User: One leucine in the target's last helix lies where two binder loops meet. What are these proteins?

Advisor: The target is an HPr family phosphocarrier protein from a Christensenellaceae bacterium, and the binder is a nanobody. All structures and outcomes here are computed, so any claim about binding is a prediction rather than a measurement.

User: These are the sequences, each numbered sequentially, without antibody numbering.

Target: MKETPISIKSLLPFNRQQALRIVSKADNFRAQCLIKSKDGVINAKSVLGLMSLRPGDHRLSCNGVDEEQAHETLLELLSVMLSEK

Starting nanobody: DVQLVESGGGSVQAGGSLRLSCAASGKGFTASAMGWFRQAPGKEREGVAAGHVVATEKYYADSVKGRFTVSLDNAENTVYLQMNSLKPEDTALYYCAAARRYSDRLYLPSVWDYWGQGTQVTVSS

A model of the two together, with the target as the first chain:
């Protein structure tokens, strides 16, 4: 399992287009990809889940045979999205 | 083309402080990490401090922990290095670097895709 604390408050809430970008990338991987917070766990392969994500302290968790590649790719995507703001 | 431009280098007496800045520019620039390396004459380039854009982890070389602080301004594509309690051993050419991909091995030069030209820091006794 690869799990990393992340700072994405300035991207939240995700709109539908942002959520679709994340799901589109996450779906390329077998790993379970989750965004964890104190208030719950959101599936990064769920558009509705991502759009419901609230500001707070988050962790990105990837678990599976390709967890390292999934983790790296999602962190890179989030970095790109932050630079676009 | 991507360019990294360092500033803030100079000469200071031991015990002093300096603040380095590095702004990244260029079409299509994105980074997952930005950081600082240094190279003293006759020595290999070494990682000093680095941070991630999204992940909150930071890297510091053991020799600078507690004295140096790295920070990132993602809106400005800028990384800073606050250097306090400077020692003559900190004398080096300091390079800014940026990486497109996430890595938990930020001390390795091979991780970094873009490099600045360097800014000289000289610490006298």
């Amino acid at each position: 399992m690869k799990e990393t604390p992340i700072s994405i408050k300035s991207l939240l809430p995700f709109n539908r287009q942002q959520a679709l970008r994340i799901v589109s990338k996450a779906d390329n991987f077998r790993a379970q990809c989750l965004i964890k917070s104190k208030d719950g766990v959101i599936n990064a392969k769920s558009v509705l889940g991502l759009m419901s994500l609230r500001p707070g302290d988050h962790r990105l968790s990837c678990n599976g045979v390709d967890e390292e590649q999934a983790h790296e790719t999602l962190l890179e995507l989030l970095s790109v999205m932050l630079s676009e703001k | 083309d991507v360019q990294l431009v360092e500033s803030g280098g100079g000469s200071v007496q031991a015990g002093g402080s300096l603040r380095l800045s590095c702004a990244a520019s260029g079409k299509g620039f994105t980074a997952s990490a930005m950081g600082w390396f240094r190279q003293a004459p006759g020595k290999e380039r070494e990682g000093v401090a680095a941070g991630h854009v999204v992940a909150t982890e930071k890297y510091y070389a053991d020799s600078v922990k507690g004295r140096f602080t790295v920070s990132l301004d993602n809106a400005e594509n800028t990384v800073y290095l606050q250097m306090n309690s400077l020692k003559p051993e900190d004398t080096a050419l300091y390079y800014c670097a940026a990486a497109r991909r996430y890595s938990d091995r930020l001390y390795l030069p091979s991780v970094w895709d873009y490099w600045g030209q360097g800014t000289q820091v000289t610490v006298s006794s």

How do they meet?

Advisor: The leucine is target L75, touched by binder V54 in CDR2 and Y102 in CDR3. CDR2 also forms backbone hydrogen bonds with target strand residues P5 and S7, while CDR1 touches V80 farther along the helix. Every substitution is in the binder, and each mutant is compared with the template, the best design so far.

User: What does V54R/A55T do?

Advisor: It ranks far lower, with no reliable pose. Binder V54 sits against target I6, L75, L78 and S79, a mostly hydrophobic patch that probably suits a charged arginine poorly. A55 only grazes the strand, but its substitution may contribute too.

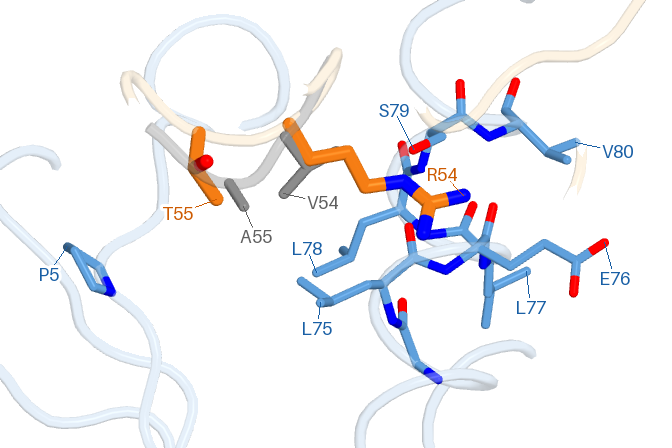
V54R/A55T overlaid on the template's pose near target L75, L78 and S79, with old side chains gray, new ones orange and target residues blue. The close-ups each come from a single predicted structure, whose polar contacts are dashed; the text counts only contacts that most of the models share.

User: And S32F/E57D/R101K?

Advisor: The calculation strongly disfavors it and finds no dependable complex. Binder S32 lies close to target E76 and S79, where phenylalanine may be too bulky. The shorter side chains at 57 and 101 could also matter, since R101 rests against target E72.

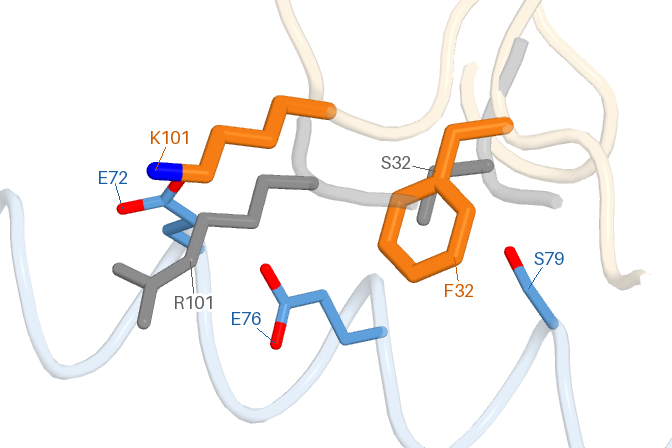
S32F and R101K with target E72, E76 and S79.

User: How about V54L/R101G?

Advisor: This is computed to be very unfavorable, again without a trustworthy pose. Leucine keeps position 54 hydrophobic but enlarges it, while glycine removes the side chain touching target E72 and may loosen CDR3. Their effects cannot be separated.

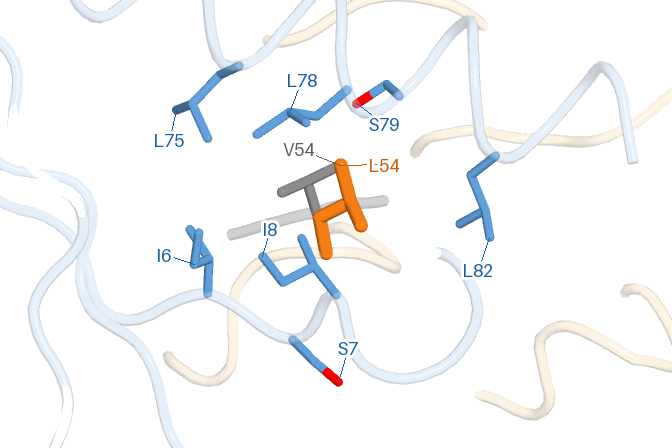
V54L among target I6, I8, L75, L78 and L82.

User: What about A31Y/D104E?

Advisor: It ranks higher and becomes the template. Binder Y31 grazes target S83 as well as S79, and E104 keeps the salt bridge that D104 makes with target K2. Such small contact changes do not explain the gain.

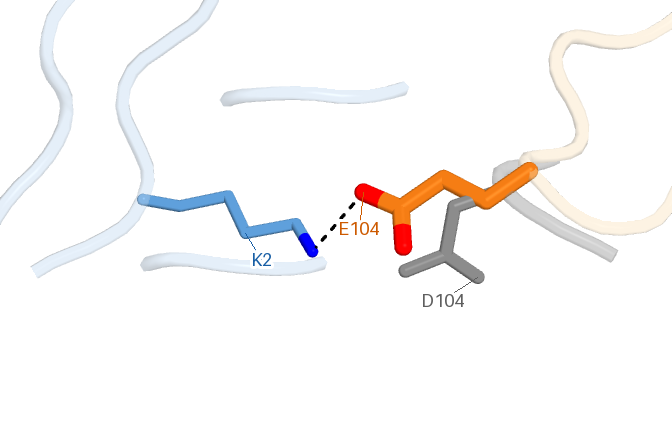
D104E beside target K2.

User: Suppose we take V53D/E104D.

Advisor: That ranks much lower, and no convincing pose emerges. Binder V53 lies against target S79 and L82, where partly burying an aspartate is probably costly. The return to D104 seems less suspect, since it pairs with target K2 in the starting design.

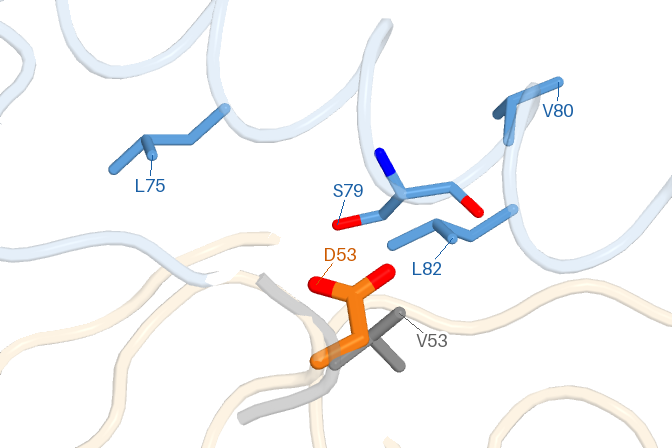
V53D overlaid on the template's pose near target S79, V80 and L82.

User: How does T30S/A55V/W112Y fare?

Advisor: The calculation favors it, so all three substitutions carry forward. Binder S30 keeps target V80 and adds E84, while Y31 settles against S83. V55 reaches target T4 and L75, plausibly filling space that alanine leaves between strand and helix. Y112 makes no lasting target contact.

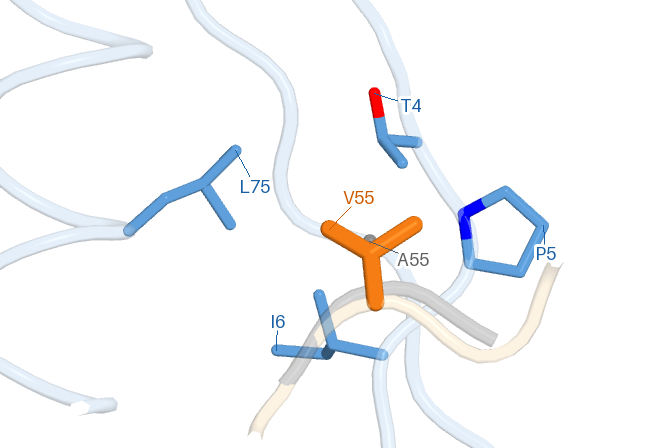
A55V with target T4, P5, I6 and L75.

User: And F29Y/S32T?

Advisor: It is computed to be favorable and becomes the template. Where binder F29 only skims the target's tail, Y29 lies against the terminal K85 and forms a backbone-to-backbone hydrogen bond with it. T32, one methyl larger than serine, meets target E76 and S79, and binder R101 gains a salt bridge with E76. Either substitution could be responsible.

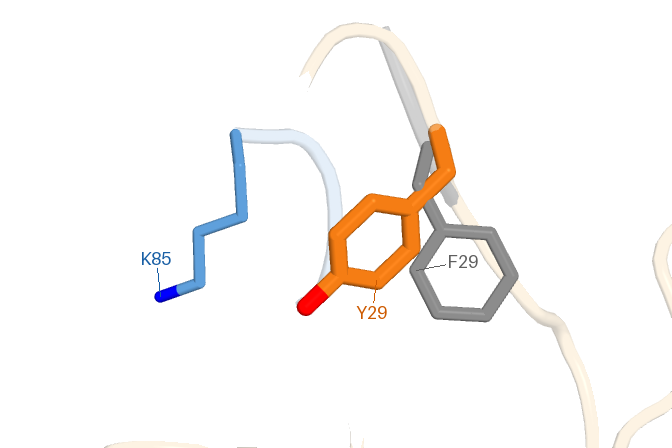
F29Y beside target K85.

User: What happens with G28L/Y31P?

Advisor: It ranks far below the template. Binder L28 finds no stable partner, and P31 loses tyrosine's packing and backbone hydrogen bond with target S83. Binder Y29 also releases target K85, and S30 leaves E84, despite new contacts elsewhere. Both substitutions restrict the backbone, which may reshape CDR1.

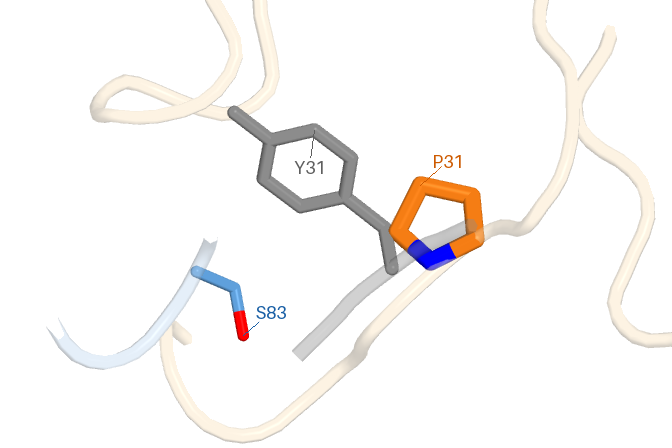
Y31P beside target S83.

User: What of G28L/Y29L/T32S?

Advisor: The calculation disfavors it heavily and cannot place the binder reliably. It replaces the ring lying against target K85, trims the side chain touching E76 and S79, and removes a flexible glycine. Any of these could unsettle CDR1.

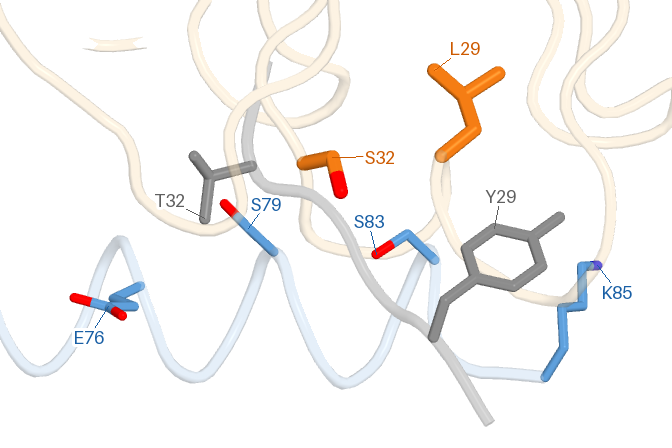
Y29L and T32S overlaid on the template's pose near target E76, S79, S83 and K85.

User: And S30N/Y31L?

Advisor: This mutant ranks much lower. Binder N30 keeps target V80 but loses E84, and L31 gives up S83, merely brushing S79. The unchanged Y29 loses target K85 too, suggesting that these neighboring CDR1 residues hold the target's tail cooperatively.

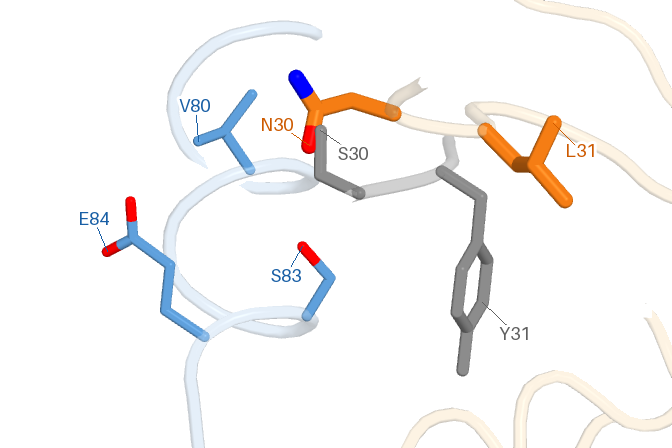
S30N/Y31L with target V80, S83 and E84.

User: What is the outcome for V54L/Y102D?

Advisor: It is computed to be strongly unfavorable. Binder L54 actually extends valine's contacts to target L75 and L82. D102, however, loses tyrosine's packing against target E72 and L75, though it gains a backbone hydrogen bond with E76. A negative charge near two glutamates is the likelier problem.

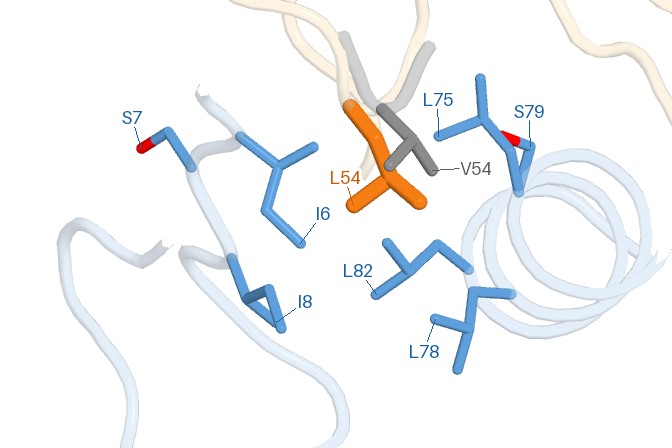
V54L with target I6, L75, L78, S79 and L82.

User: How about S30T/Y31A?

Advisor: Restoring these two starting residues ranks far lower. Binder T30 touches target V80 but not E84, and A31 loses the hold on S83. Once again Y29 comes away from target K85, so its contact appears to depend on its neighbors.

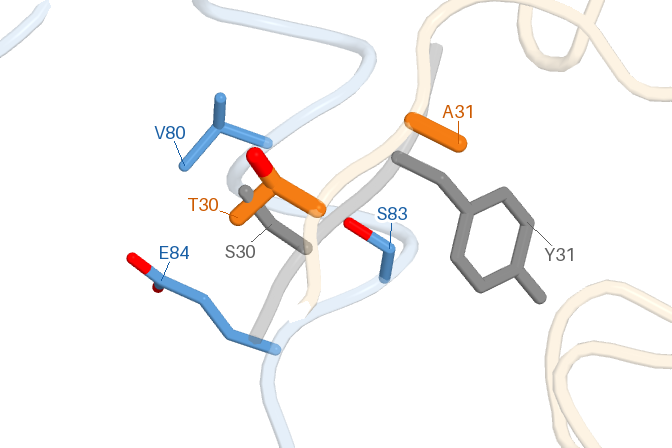
S30T/Y31A with target V80, S83 and E84.

User: And V53P/Y102N?

Advisor: It is sharply disfavored by the calculation, with no credible pose. Proline may distort CDR2 where binder V53 meets target S79 and L82. Asparagine is also much smaller than the tyrosine spanning target E72, L75 and E76.

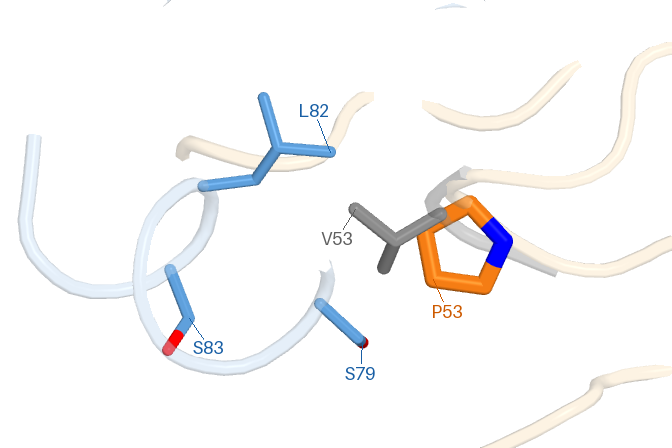
V53P near target S79, L82 and S83.

User: What does V54L/Y102R give?

Advisor: It ranks higher and becomes the template. Binder L54 adds target I8, L75 and L82 to valine's contacts. R102 retains the packing against target E72, L75 and E76, adding a salt bridge with E72 and a backbone hydrogen bond with E76, although binder E104 loses target K2.

This mutant differs from V54L/Y102D only at 102, so arginine is clearly favored over aspartate there, probably for its charge and reach. Leucine's own contribution remains unisolated.

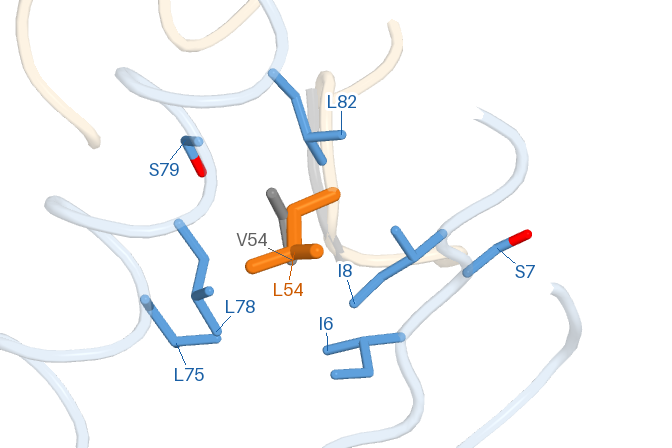
V54L surrounded by target I6, I8, L75, L78, S79 and L82.

User: How does T32H/R100K compare?

Advisor: The calculation puts it far lower. Binder H32 touches target E76 as well as S79, while K100 loses arginine's faint contact with E76. Binder R101 and R102 both lose their hold on that glutamate, perhaps because the histidine ring crowds them.

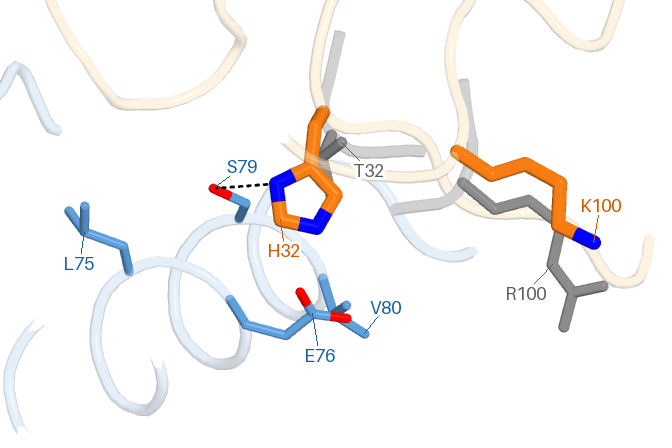
T32H/R100K with target L75, E76, S79 and V80.

User: And R100N/R102L?

Advisor: That is computed to be highly unfavorable. Binder L102 still lies against target L75 and E76 but loses the E72 salt bridge and the E76 hydrogen bond. N100 has no persistent contact. Removing two positive charges beside an acidic surface probably explains the drop.

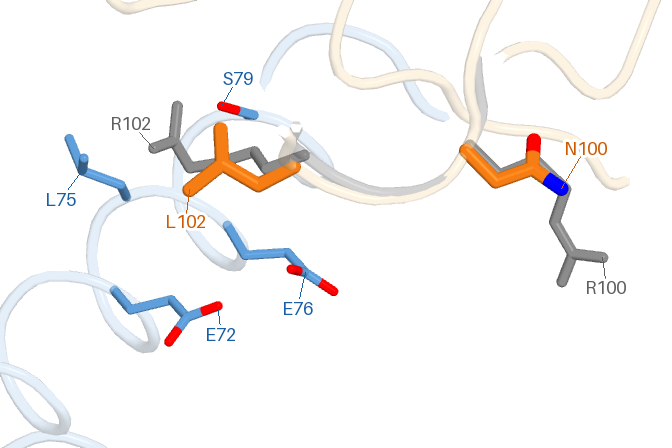
R100N/R102L with target E72, L75, E76 and S79.

User: What about Y29H/Y31N?

Advisor: It ranks much lower. Binder H29 loses target K85, and N31 keeps the backbone hydrogen bond with S83 but not the packing. Binder framework residue N74 gains hydrogen bonds with target L82 and K85, yet binder V53, R101 and R102 all lose contacts. The smaller side chains may let the whole nanobody shift.

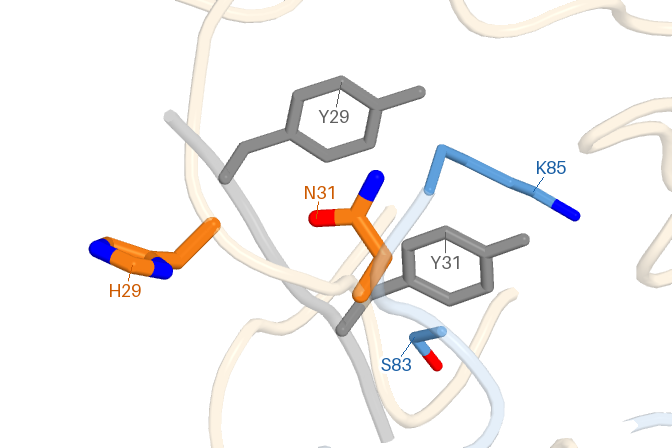
Y29H/Y31N with target S83 and K85.

User: And Y29F/Y31A/R102Y?

Advisor: The calculation disfavors it, plainly but not drastically. Binder F29 and A31 keep the backbone hydrogen bonds with target K85 and S83 but lose the packing. Y102 still covers target E72, L75 and E76, without the salt bridge, and binder L54 loses target S79 and L82. Retained hydrogen bonds and a few new contacts may cushion the fall.

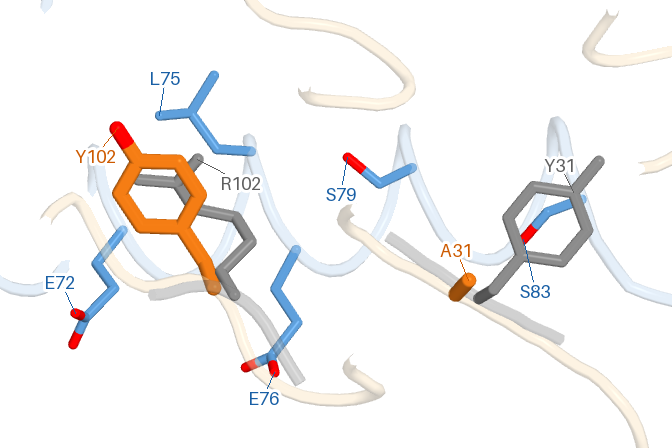
R102Y and Y31A with target E72, L75, E76, S79 and S83.

User: Which design is best overall?

Advisor: The template established by V54L/Y102R. It carries F29Y/T30S/A31Y/S32T/V54L/A55V/Y102R/D104E/W112Y, ranks far above the starting design and has a confidently predicted interface.

Final nanobody: DVQLVESGGGSVQAGGSLRLSCAASGKGYSYTAMGWFRQAPGKEREGVAAGHVLVTEKYYADSVKGRFTVSLDNAENTVYLQMNSLKPEDTALYYCAAARRRSERLYLPSVYDYWGQGTQVTVSS

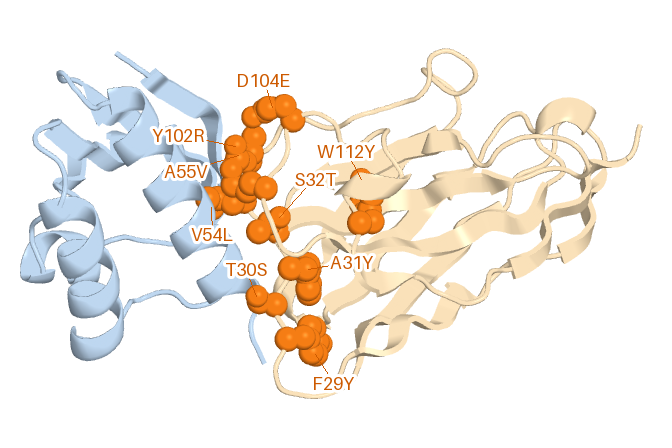
The whole final complex, with the target pale blue, the binder pale orange and side chains that differ from the start as orange spheres.

User: What does this target want from a binder?

Advisor: The predictions favor three features, though the substitutions come in groups, so most single-position preferences are inferences.

Between the target's strand and helix, they favor hydrophobic CDR2 side chains: binder V53, L54 and V55 cover target I6, I8, L75, L78 and L82. Backbone hydrogen bonds from binder 54 and 56 to target S7 and P5 accompany that packing.

At target E72 and E76, they favor long, positively charged side chains, with binder R102 pairing with E72 and R101 with E76.

At the target's tail, they favor binder Y29 against K85 and Y31 against S83, alongside a flexible G28 and small S30 and T32.

The calculation disfavors mutants with aspartate or proline at binder 53, arginine at 54, rings at 32, leucine at 28, or replacements for the two CDR1 tyrosines. It also disfavors those that strip positive charge from CDR3, especially when an acid at 102 faces the target's glutamates.